# A nanobody against the helices of a sigma factor

A tryptophan, bearing the largest of the aromatic side chains, sits in a helix near the N-terminus of our target, an actinomycete sigma factor (possibly just one domain of it). The binder was a 126-residue nanobody.

Target sequence: MSMTAVEQAYRRHWARLLALLTAELRDLDLAEESLQDAFAAALAAWPPEPANPPAWLLTTARRRALSRLRREAVAARKLPLLVVDDPPRPRPSPTSGSS

Starting nanobody: QVQLVESGGGLVQAGGSLRLSCAASGRTISLYSVGWFRQAQGKEREFVATITGIGGSTYYTNSVKGRFTISRDDATNTVYLQMNSLKPEDTAIYYCAAVFEPFMSSYDDPSSYRYWGQGTQVTVSS

Here is the predicted structure of the unmutated complex.
């Protein structure tokens, strides 16, 4: 039984990467979920292991965190619109592409 | 956030078999360690089995070794407990629990798990 590259990266880097990401995002839950997403992505993408696994993981986690924040910001705008008495403007649609 | 829903419990005669399912939603749990715990009436919750996230190592309490098998299907985000040769002493509410600890060392401690299902009743009649 051999240890996978993802297992090695987890054992070596998880705690430090989580601390760095939590400090950057100021949100432990978001940092934890985004770093988990990065490790899951590594499981699908490795091998081959990148030249700098902790940098790859951190970059990936930051990207996933930004995607989550964008989705939450969109949802928050929709939620207030649904409860407002005045008719709201339609939620911003993605650029209307004519088919 | 992870939501866990158990299913597959029921009434079965001694010697019978059941398969419990723990379906996860909200997140992929492929790297999570997932355990089954059970609680008989009037007793404390006790460890039954755990499967780790990476490596798929399995651990069982002694009273179920050779009779129960824990497995995972990451394509459906589901963990199973196959229970064979059931005995009346296996009667309990069975709970699924999960935590992001791919190489878990405290697998038999309920306090080590973050997410819990609602439980499914298993009743084994003699």
């Amino acid at each position: 039984m051999s240890m996978t590259a993802v297992e090695q990266a987890y054992r070596r880097h998880w705690a430090r990467l989580l601390a760095l990401l939590t400090a950057e995002l100021r949100d432990l839950d978001l940092a934890e979920e985004s770093l988990q997403d990065a490790f899951a992505a590594a499981l699908a993408a490795w091998p081959p292991e990148p030249a700098n696994p902790p940098a790859w993981l951190l970059t990936t986690a930051r990207r996933r965190a930004l995607s989550r924040l964008r989705r939450e910001a969109v949802a928050a705008r929709k939620l207030p619109l649904l409860v407002v008495d005045d008719p709201p403007r339609p939620r911003p649609s993605p650029t209307s592409g004519s088919s | 956030q992870v939501q866990l829903v158990e299913s597959g419990g029921g009434l079965v005669q001694a010697g019978g078999s059941l398969r419990l399912s723990c379906a996860a939603s909200g997140r992929t749990i492929s790297l999570y360690s997932v355990g089954w715990f059970r609680q008989a009436q009037g007793k404390e919750r006790e460890f039954v089995a755990t499967i780790t996230g990476i490596g798929g190592s399995t651990y069982y309490t002694n009273s179920v070794k050779g009779r129960f098998t824990i497995s995972r299907d990451d394509a459906t985000n589901t963990v199973y407990l196959q229970m064979n040769s059931l005995k009346p002493e296996d009667t309990a509410i069975y709970y699924c629990a999960a935590v992001f600890e791919p190489f878990m060392s405290s697998y038999d401690d309920p306090s080590s798990y973050r997410y819990w299902g609602q439980g499914t009743q298993v009743t084994v009649s003699s």

All structures and binding outcomes here came from computation, and none was measured. Numbering runs sequentially along each chain, without an antibody scheme. In each trial, a script made replacements in the parent, meaning the best design so far. The starting nanobody had no reliably modelled position on the target.

## The binder's CDR loops

Trial 1 evaluated Arg27→Tyr and Tyr32→His in CDR1, with Phe100→Tyr and Phe103→Asn in CDR3. This binder was predicted to bind more weakly than the parent. Both CDR3 positions became more polar, but neither design docked convincingly, so contacts could not explain the loss.

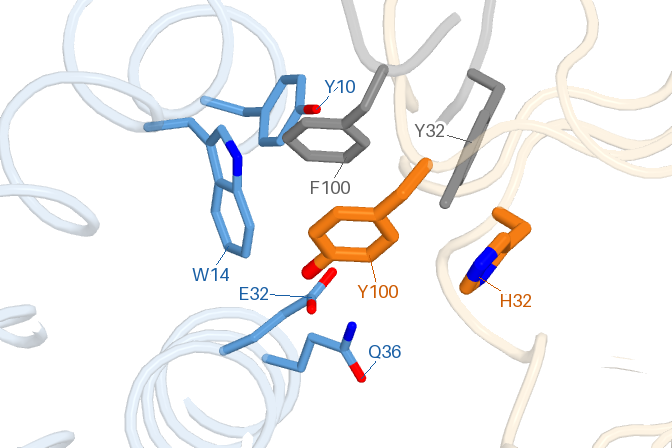
Phe100→Tyr and Tyr32→His with target Tyr10, Trp14, Glu32 and Gln36; in close-ups, old side chains are gray, new ones orange and target residues blue. Throughout, dashed lines are the polar contacts of just the one model drawn; the text goes by what most predictions agree on, which may be fewer bonds.

Trial 2 stayed within CDR1: Arg27→Glu, Ser30→Pro, Leu31→Ile and Tyr32→Ile. Modelled with the target, the variant seemed a weaker binder. It reversed a charge, constrained the backbone and removed an aromatic ring, without settling into a dependable pose.

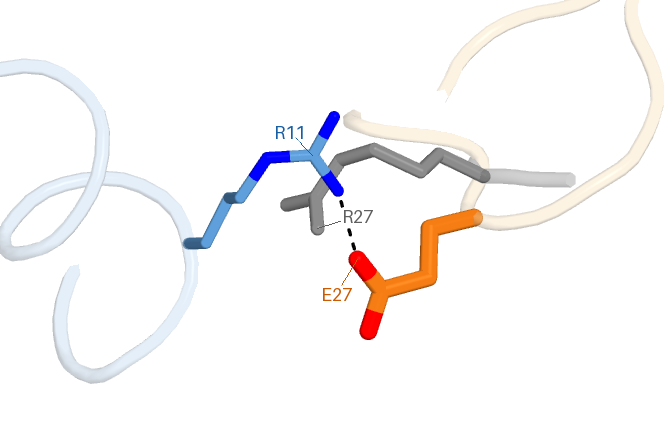
Arg27→Glu with target Arg11, the parent overlaid on the variant's pose.

Trial 3 introduced Leu31→Phe, Tyr32→Arg, Phe100→Leu and Phe103→Met, and the nanobody was expected to bind less readily. CDR3 traded rings for aliphatic side chains while CDR1 gained a charge. Its placement remained uncertain.

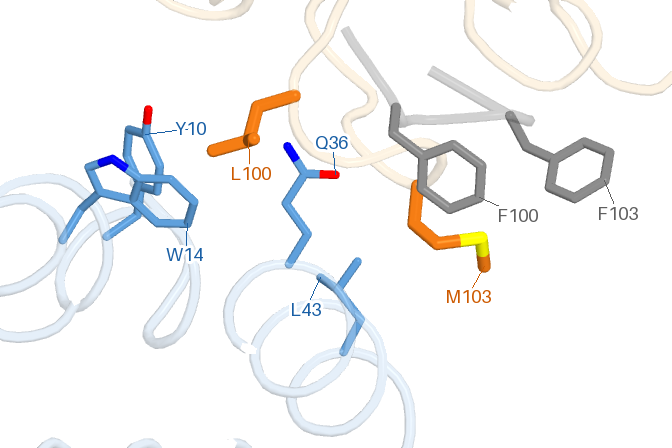
Phe100→Leu and Phe103→Met with target Tyr10, Trp14, Gln36 and Leu43, the parent overlaid.

Trial 4 combined Leu31→Asn, Ile54→Phe in CDR2, Phe100→Arg and Glu101→Phe. Against the parent, it ranked lower for predicted binding. Hydrophobic positions 31 and 100 had turned polar, although no trustworthy complex linked that to the result.

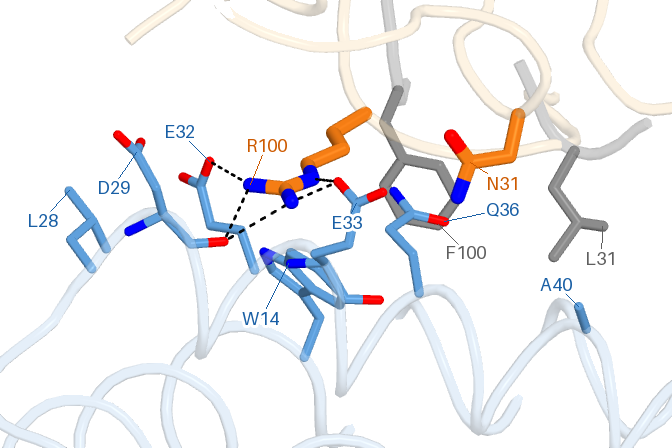
Phe100→Arg and Leu31→Asn with target Trp14, Asp29, Glu32, Glu33 and Gln36, among others.

For trial 5, Pro102→His and Phe103→Asp, the computed change in binding was a decrease. These replacements removed a backbone constraint from CDR3 and put an acid in place of a ring. Again the pose was unresolved.

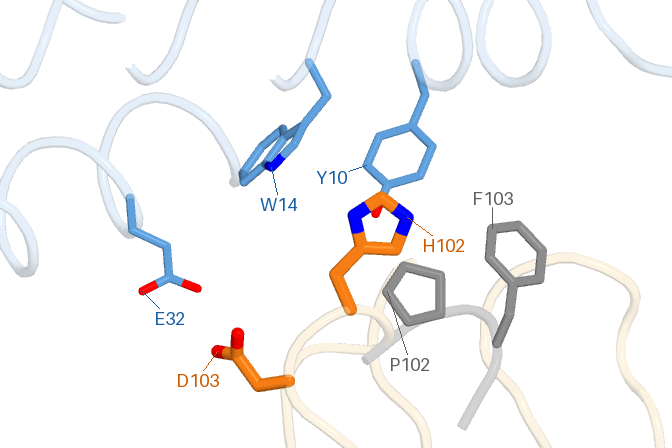
Pro102→His and Phe103→Asp with target Tyr10, Trp14 and Glu32, the parent overlaid.

Trial 6 tested Arg27→Lys in CDR1 and Arg114→Tyr in CDR3. The model had it binding more weakly than the parent. Position 27 kept its positive charge and position 114 lost it, but there were no reliable contacts to interpret.

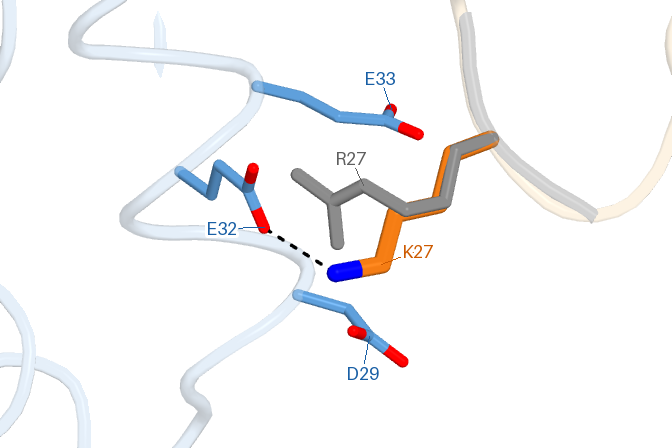
Arg27→Lys with target Asp29, Glu32 and Glu33, the parent overlaid.

Trial 7 made Leu31→Lys and Phe103→Gly, and in the modelled complex this appeared to be a weaker binder. One hydrophobic side chain became charged and another disappeared. The docking stayed too doubtful to suggest a cause.

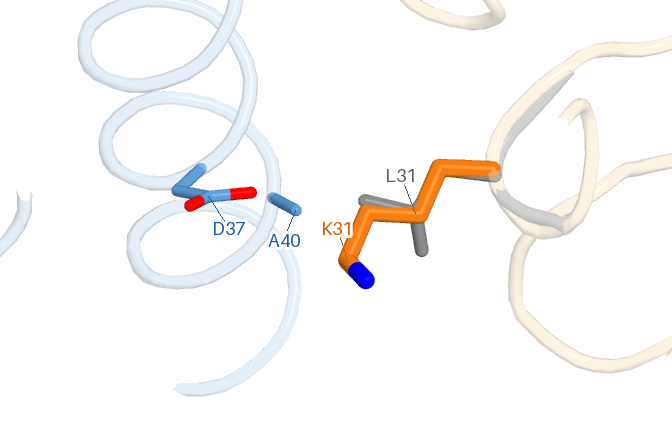
Leu31→Lys with target Asp37 and Ala40, the parent overlaid.

With Thr28→Ser, Ile54→Tyr, Phe100→Arg and Glu101→Phe, the trial 8 nanobody was predicted to bind less readily. It shared its CDR3 replacements with trial 4 and likewise lacked a credible pose. The starting sequence remained the parent.

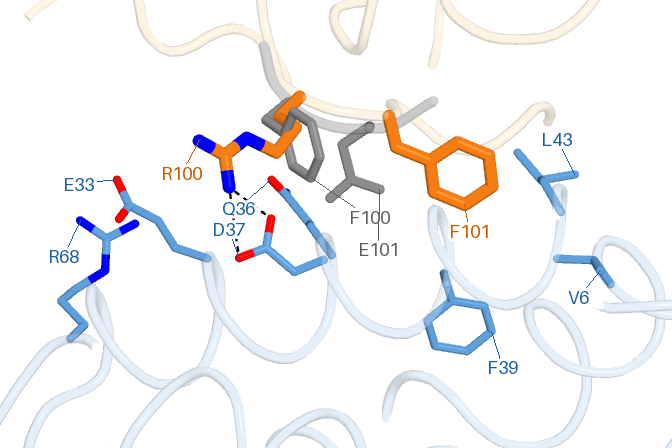
Phe100→Arg and Glu101→Phe with target Glu33, Gln36, Asp37, Phe39 and Arg68, among others.

Trial 9 combined Thr28→Pro, Leu31→Met, Tyr32→His and Phe103→Leu. It ranked higher for predicted binding and became the parent.

A defined pose now emerged. Binder Met31 lay against target Val6, Tyr10, Phe39 and Leu43, a hydrophobic patch spanning two helices, while binder Leu103 rested on target Tyr10 and Arg11. Methionine is unbranched and flexible, which may have let it follow this uneven surface. Binder Pro28 and His32 made no persistent contact. Since all four replacements arrived together, none could take the credit alone.

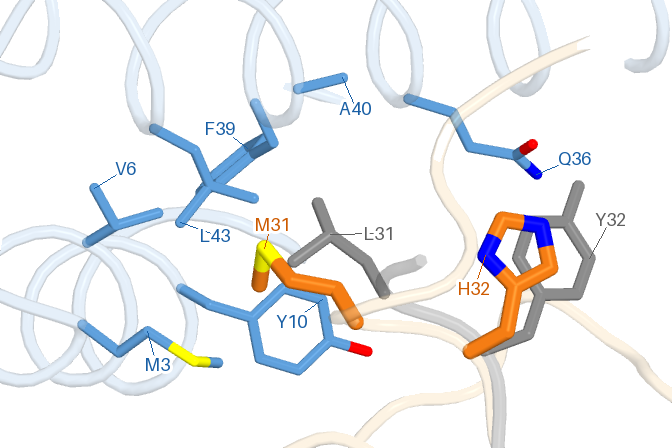
Leu31→Met and Tyr32→His with target Val6, Tyr10, Gln36, Phe39 and Leu43, among others.

## Around target Tyr10 and Trp14

For trial 10, Glu101→Arg and Asp109→Glu in CDR3, computed binding decreased. Neither original residue had held a steady contact with the target, yet the variant's pose became uncertain. Direct contacts did not account for this.

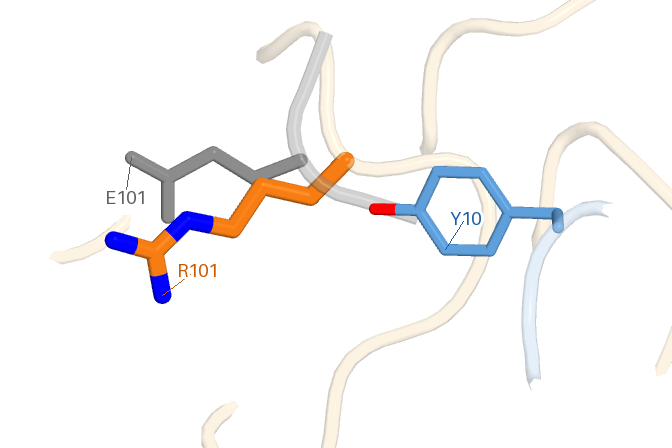
Glu101→Arg with target Tyr10.

Trial 11 evaluated Ile54→Phe, Phe100→Arg, Leu103→Phe and Arg114→Lys. This binder was predicted to bind more weakly than the parent, and it had no dependable pose.

In the parent, binder Ile54 had touched target Glu7 and Tyr10, Phe100 had packed against target Trp14 and Gln36, and Leu103 had met target Tyr10 and Arg11. Binder Arg114 had no steady partner. Putting a charge against the tryptophan was a plausible cost, as was crowding the tyrosine with bulkier rings.

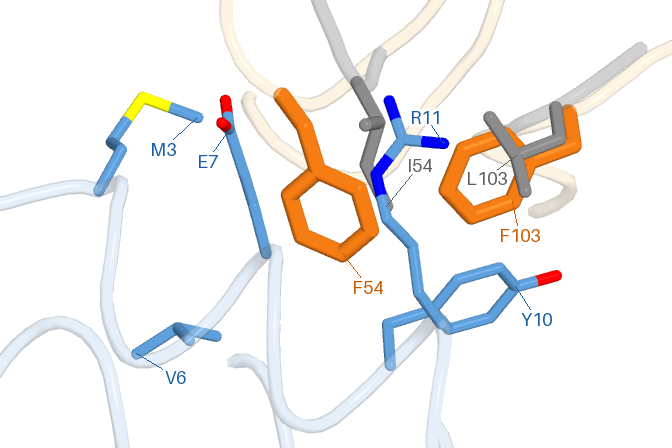
Ile54→Phe and Leu103→Phe with target Met3, Val6, Glu7, Tyr10 and Arg11, the variant overlaid on the parent's pose.

Trial 12 made Ile54→Val, Gly55→Asn, Phe100→Leu and Pro102→Leu. Modelled with the target, it seemed a far weaker binder and could no longer be placed reliably.

Binder Ile54 and Pro102 had both leaned on target Tyr10, while Gly55 only grazed target Glu7. Shortening side chain 54, freeing the backbone at 102 and removing the Phe100 ring from beside target Trp14 may together have loosened the fit around these aromatics.

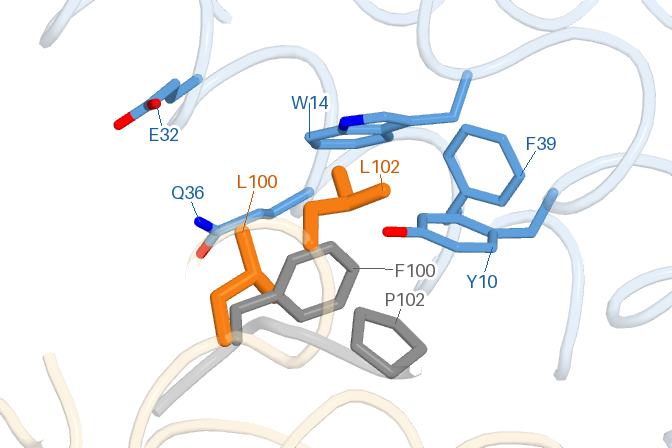
Pro102→Leu and Phe100→Leu with target Tyr10, Trp14, Glu32, Gln36 and Phe39, the variant overlaid on the parent's pose.

## The helix bearing target Glu33 and Gln36

Trial 13 introduced His32→Tyr, Ser57→Asn, Met104→Val and Arg114→Lys. The nanobody was expected to bind more readily, and all four were carried forward.

The restored binder Tyr32 formed a hydrogen bond to target Gln36, perhaps because tyrosine reaches farther than histidine. Binder Lys114 made a salt bridge with target Glu33, where arginine had made no steady contact. Positions 57 and 104 had no lasting partner before or after.

Elsewhere, binder Arg27 came to rest on target Gln36, and Pro28 on target Ala40 and Leu43, while Leu103 left target Tyr10 and Arg11. The new polar contacts probably helped, but no replacement was isolated. Lys114 had also been part of trial 11, so it was no guarantee of a gain.

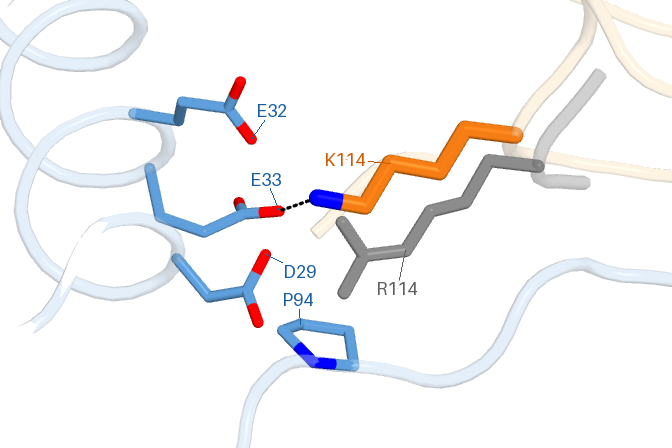
Arg114→Lys with target Asp29, Glu32, Glu33 and Pro94.

Trial 14 paired Pro28→Tyr with Lys114→Gln. It ranked far below the parent for predicted binding, with no convincing pose. Compact binder Pro28 had fitted against target Ala40 and Leu43, where tyrosine may have been too large. Neutral glutamine could not preserve the salt bridge to target Glu33. Either change, or both, could have been responsible.

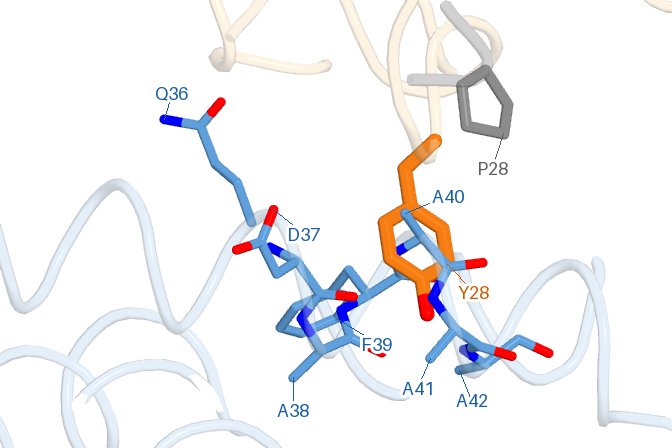
Pro28→Tyr with target Gln36 through Ala42, the variant overlaid on the parent's pose.

For trial 15, Tyr32→Phe, Gly55→Glu, Gly56→Arg and Phe100→Arg, computed binding fell sharply and the pose became unreliable.

Phenylalanine lacked the hydroxyl with which binder Tyr32 could bond to target Gln36. Binder Phe100 had by now been nestled among target Tyr10, Trp14, Gln36 and Phe39, a largely aromatic pocket that probably suited a neutral ring better than arginine. The glycines had made no steady contact, though replacing them could have strained CDR2.

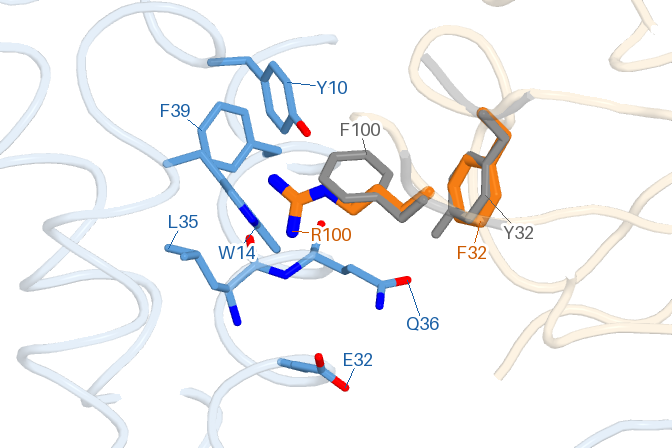
Phe100→Arg and Tyr32→Phe with target Tyr10, Trp14, Glu32, Gln36 and Phe39, among others, the variant overlaid on the parent's pose.

Trial 16 tested Pro28→Glu and Phe100→Leu. This binder was predicted to bind far more weakly than the parent and did not dock convincingly. Glutamate brought a charge to the position facing nonpolar target Ala40 and Leu43. Leucine kept position 100 hydrophobic but offered no flat ring to the aromatic pocket. The two possible costs could not be separated.

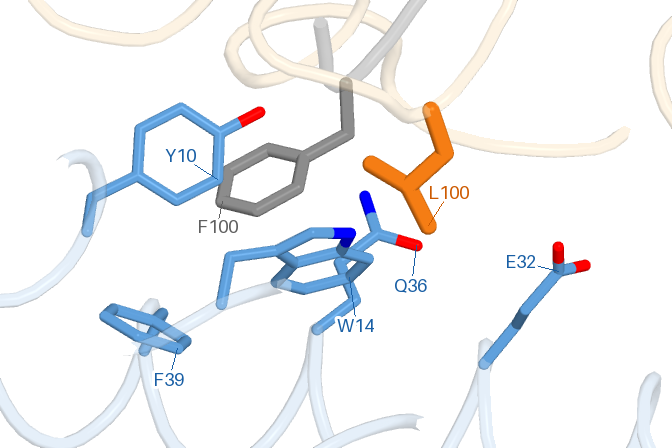
Phe100→Leu with target Tyr10, Trp14, Glu32, Gln36 and Phe39.

## The target's N-terminal helix

Trial 17 applied Glu101→Arg and Asp109→Glu, the pair from trial 10, to the current parent. In the modelled complex it seemed a stronger binder, and it became the new parent.

Binder residue 101 only brushed target Tyr10 before and after, and residue 109 had no steady contact. However, the backbone of binder Phe100 gained a hydrogen bond to target Tyr10, while Ile54 lost its contact with target Glu7. The effect may therefore have been indirect, through the positioning of CDR3. The same replacements had given opposite predictions in different parents.

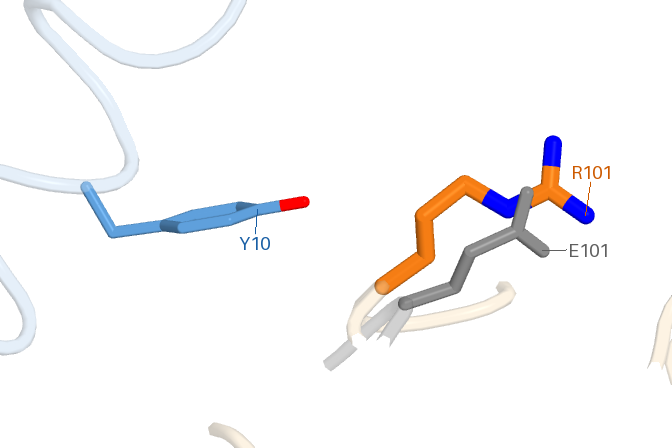
Glu101→Arg with target Tyr10.

With Met31→Leu, Ile54→Leu, Gly55→Arg and Arg101→Lys, the trial 18 nanobody was expected to bind far less readily.

Binder Met31 had covered target Val6, Glu7, Tyr10 and Leu43, whereas leucine met only Ala40 and Leu43. Binder residue 54 moved from target Tyr10 to Met3 and Glu7. Where binder Gly55 had grazed target Met1, arginine formed a salt bridge with target Glu7 but also approached the like-charged Arg11. Binder Lys101, like its predecessor, scarcely reached target Tyr10.

Binder Leu103 regained contact with target Arg11, but hydrogen bonds were lost from the Phe100 backbone to target Tyr10 and from binder Tyr115 to target Gln36. The new salt bridge apparently did not make up for the looser hold on Tyr10 and Gln36.

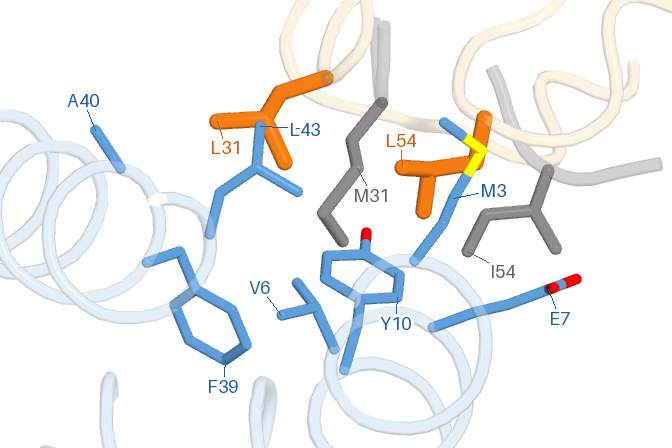
Met31→Leu and Ile54→Leu with target Met3, Val6, Glu7, Tyr10 and Leu43, among others.

## The whole interface

The best design was that of trial 17, with a confidently modelled interface and far better predicted binding than the start. It carried Thr28→Pro, Leu31→Met, Ser57→Asn, Glu101→Arg, Phe103→Leu, Met104→Val, Asp109→Glu and Arg114→Lys.

Final nanobody: QVQLVESGGGLVQAGGSLRLSCAASGRPISMYSVGWFRQAQGKEREFVATITGIGGNTYYTNSVKGRFTISRDDATNTVYLQMNSLKPEDTAIYYCAAVFRPLVSSYDEPSSYKYWGQGTQVTVSS

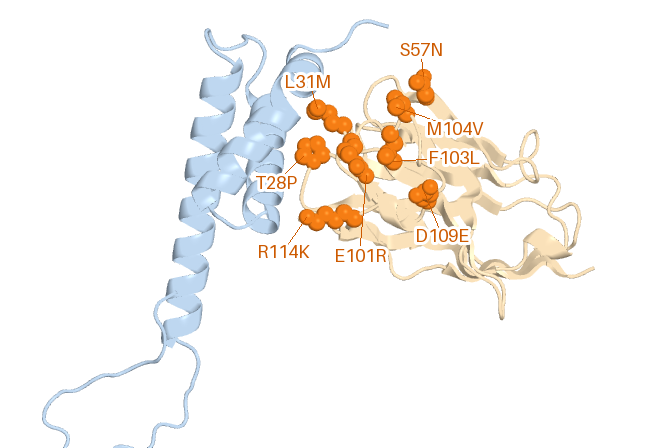
The final complex, with the target pale blue, the binder pale orange and side chains that differ from the start as orange spheres.

On the target's hydrophobic face, the predictions favored close nonpolar packing around Tyr10. Binder Phe100 supplied a ring against target Tyr10, Trp14, Gln36 and Phe39, and flexible Met31 reached target Val6, Glu7, Tyr10 and Leu43. Binder Ile54 and Pro102 also rested on Tyr10, and compact Pro28 on target Leu43.

On the acidic stretch, they favored positive charges and hydrogen-bonding groups. Binder Lys114 formed salt bridges with target Asp29, Glu32 and Glu33, and binder Arg27 with target Glu33 and Asp37, despite lying near target Arg68. Binder Arg27, Tyr32 and Tyr115 hydrogen-bonded to target Gln36, while Tyr115 and the backbone of binder Gln1 bonded to target Glu33.

The predictions disfavored variants that replaced binder Phe100, put a bulky or acidic side chain at 28, removed the charge at 114 or the hydroxyl of the restored Tyr32, or drew residues 31 and 54 away from target Tyr10. Each of these changes came with others, so the individual lessons are inferences. Overall, the models favored a binder that surrounds target Tyr10 with well-fitted hydrophobic side chains, offers hydrogen bonds to Gln36 and meets the neighboring acids with positive charge.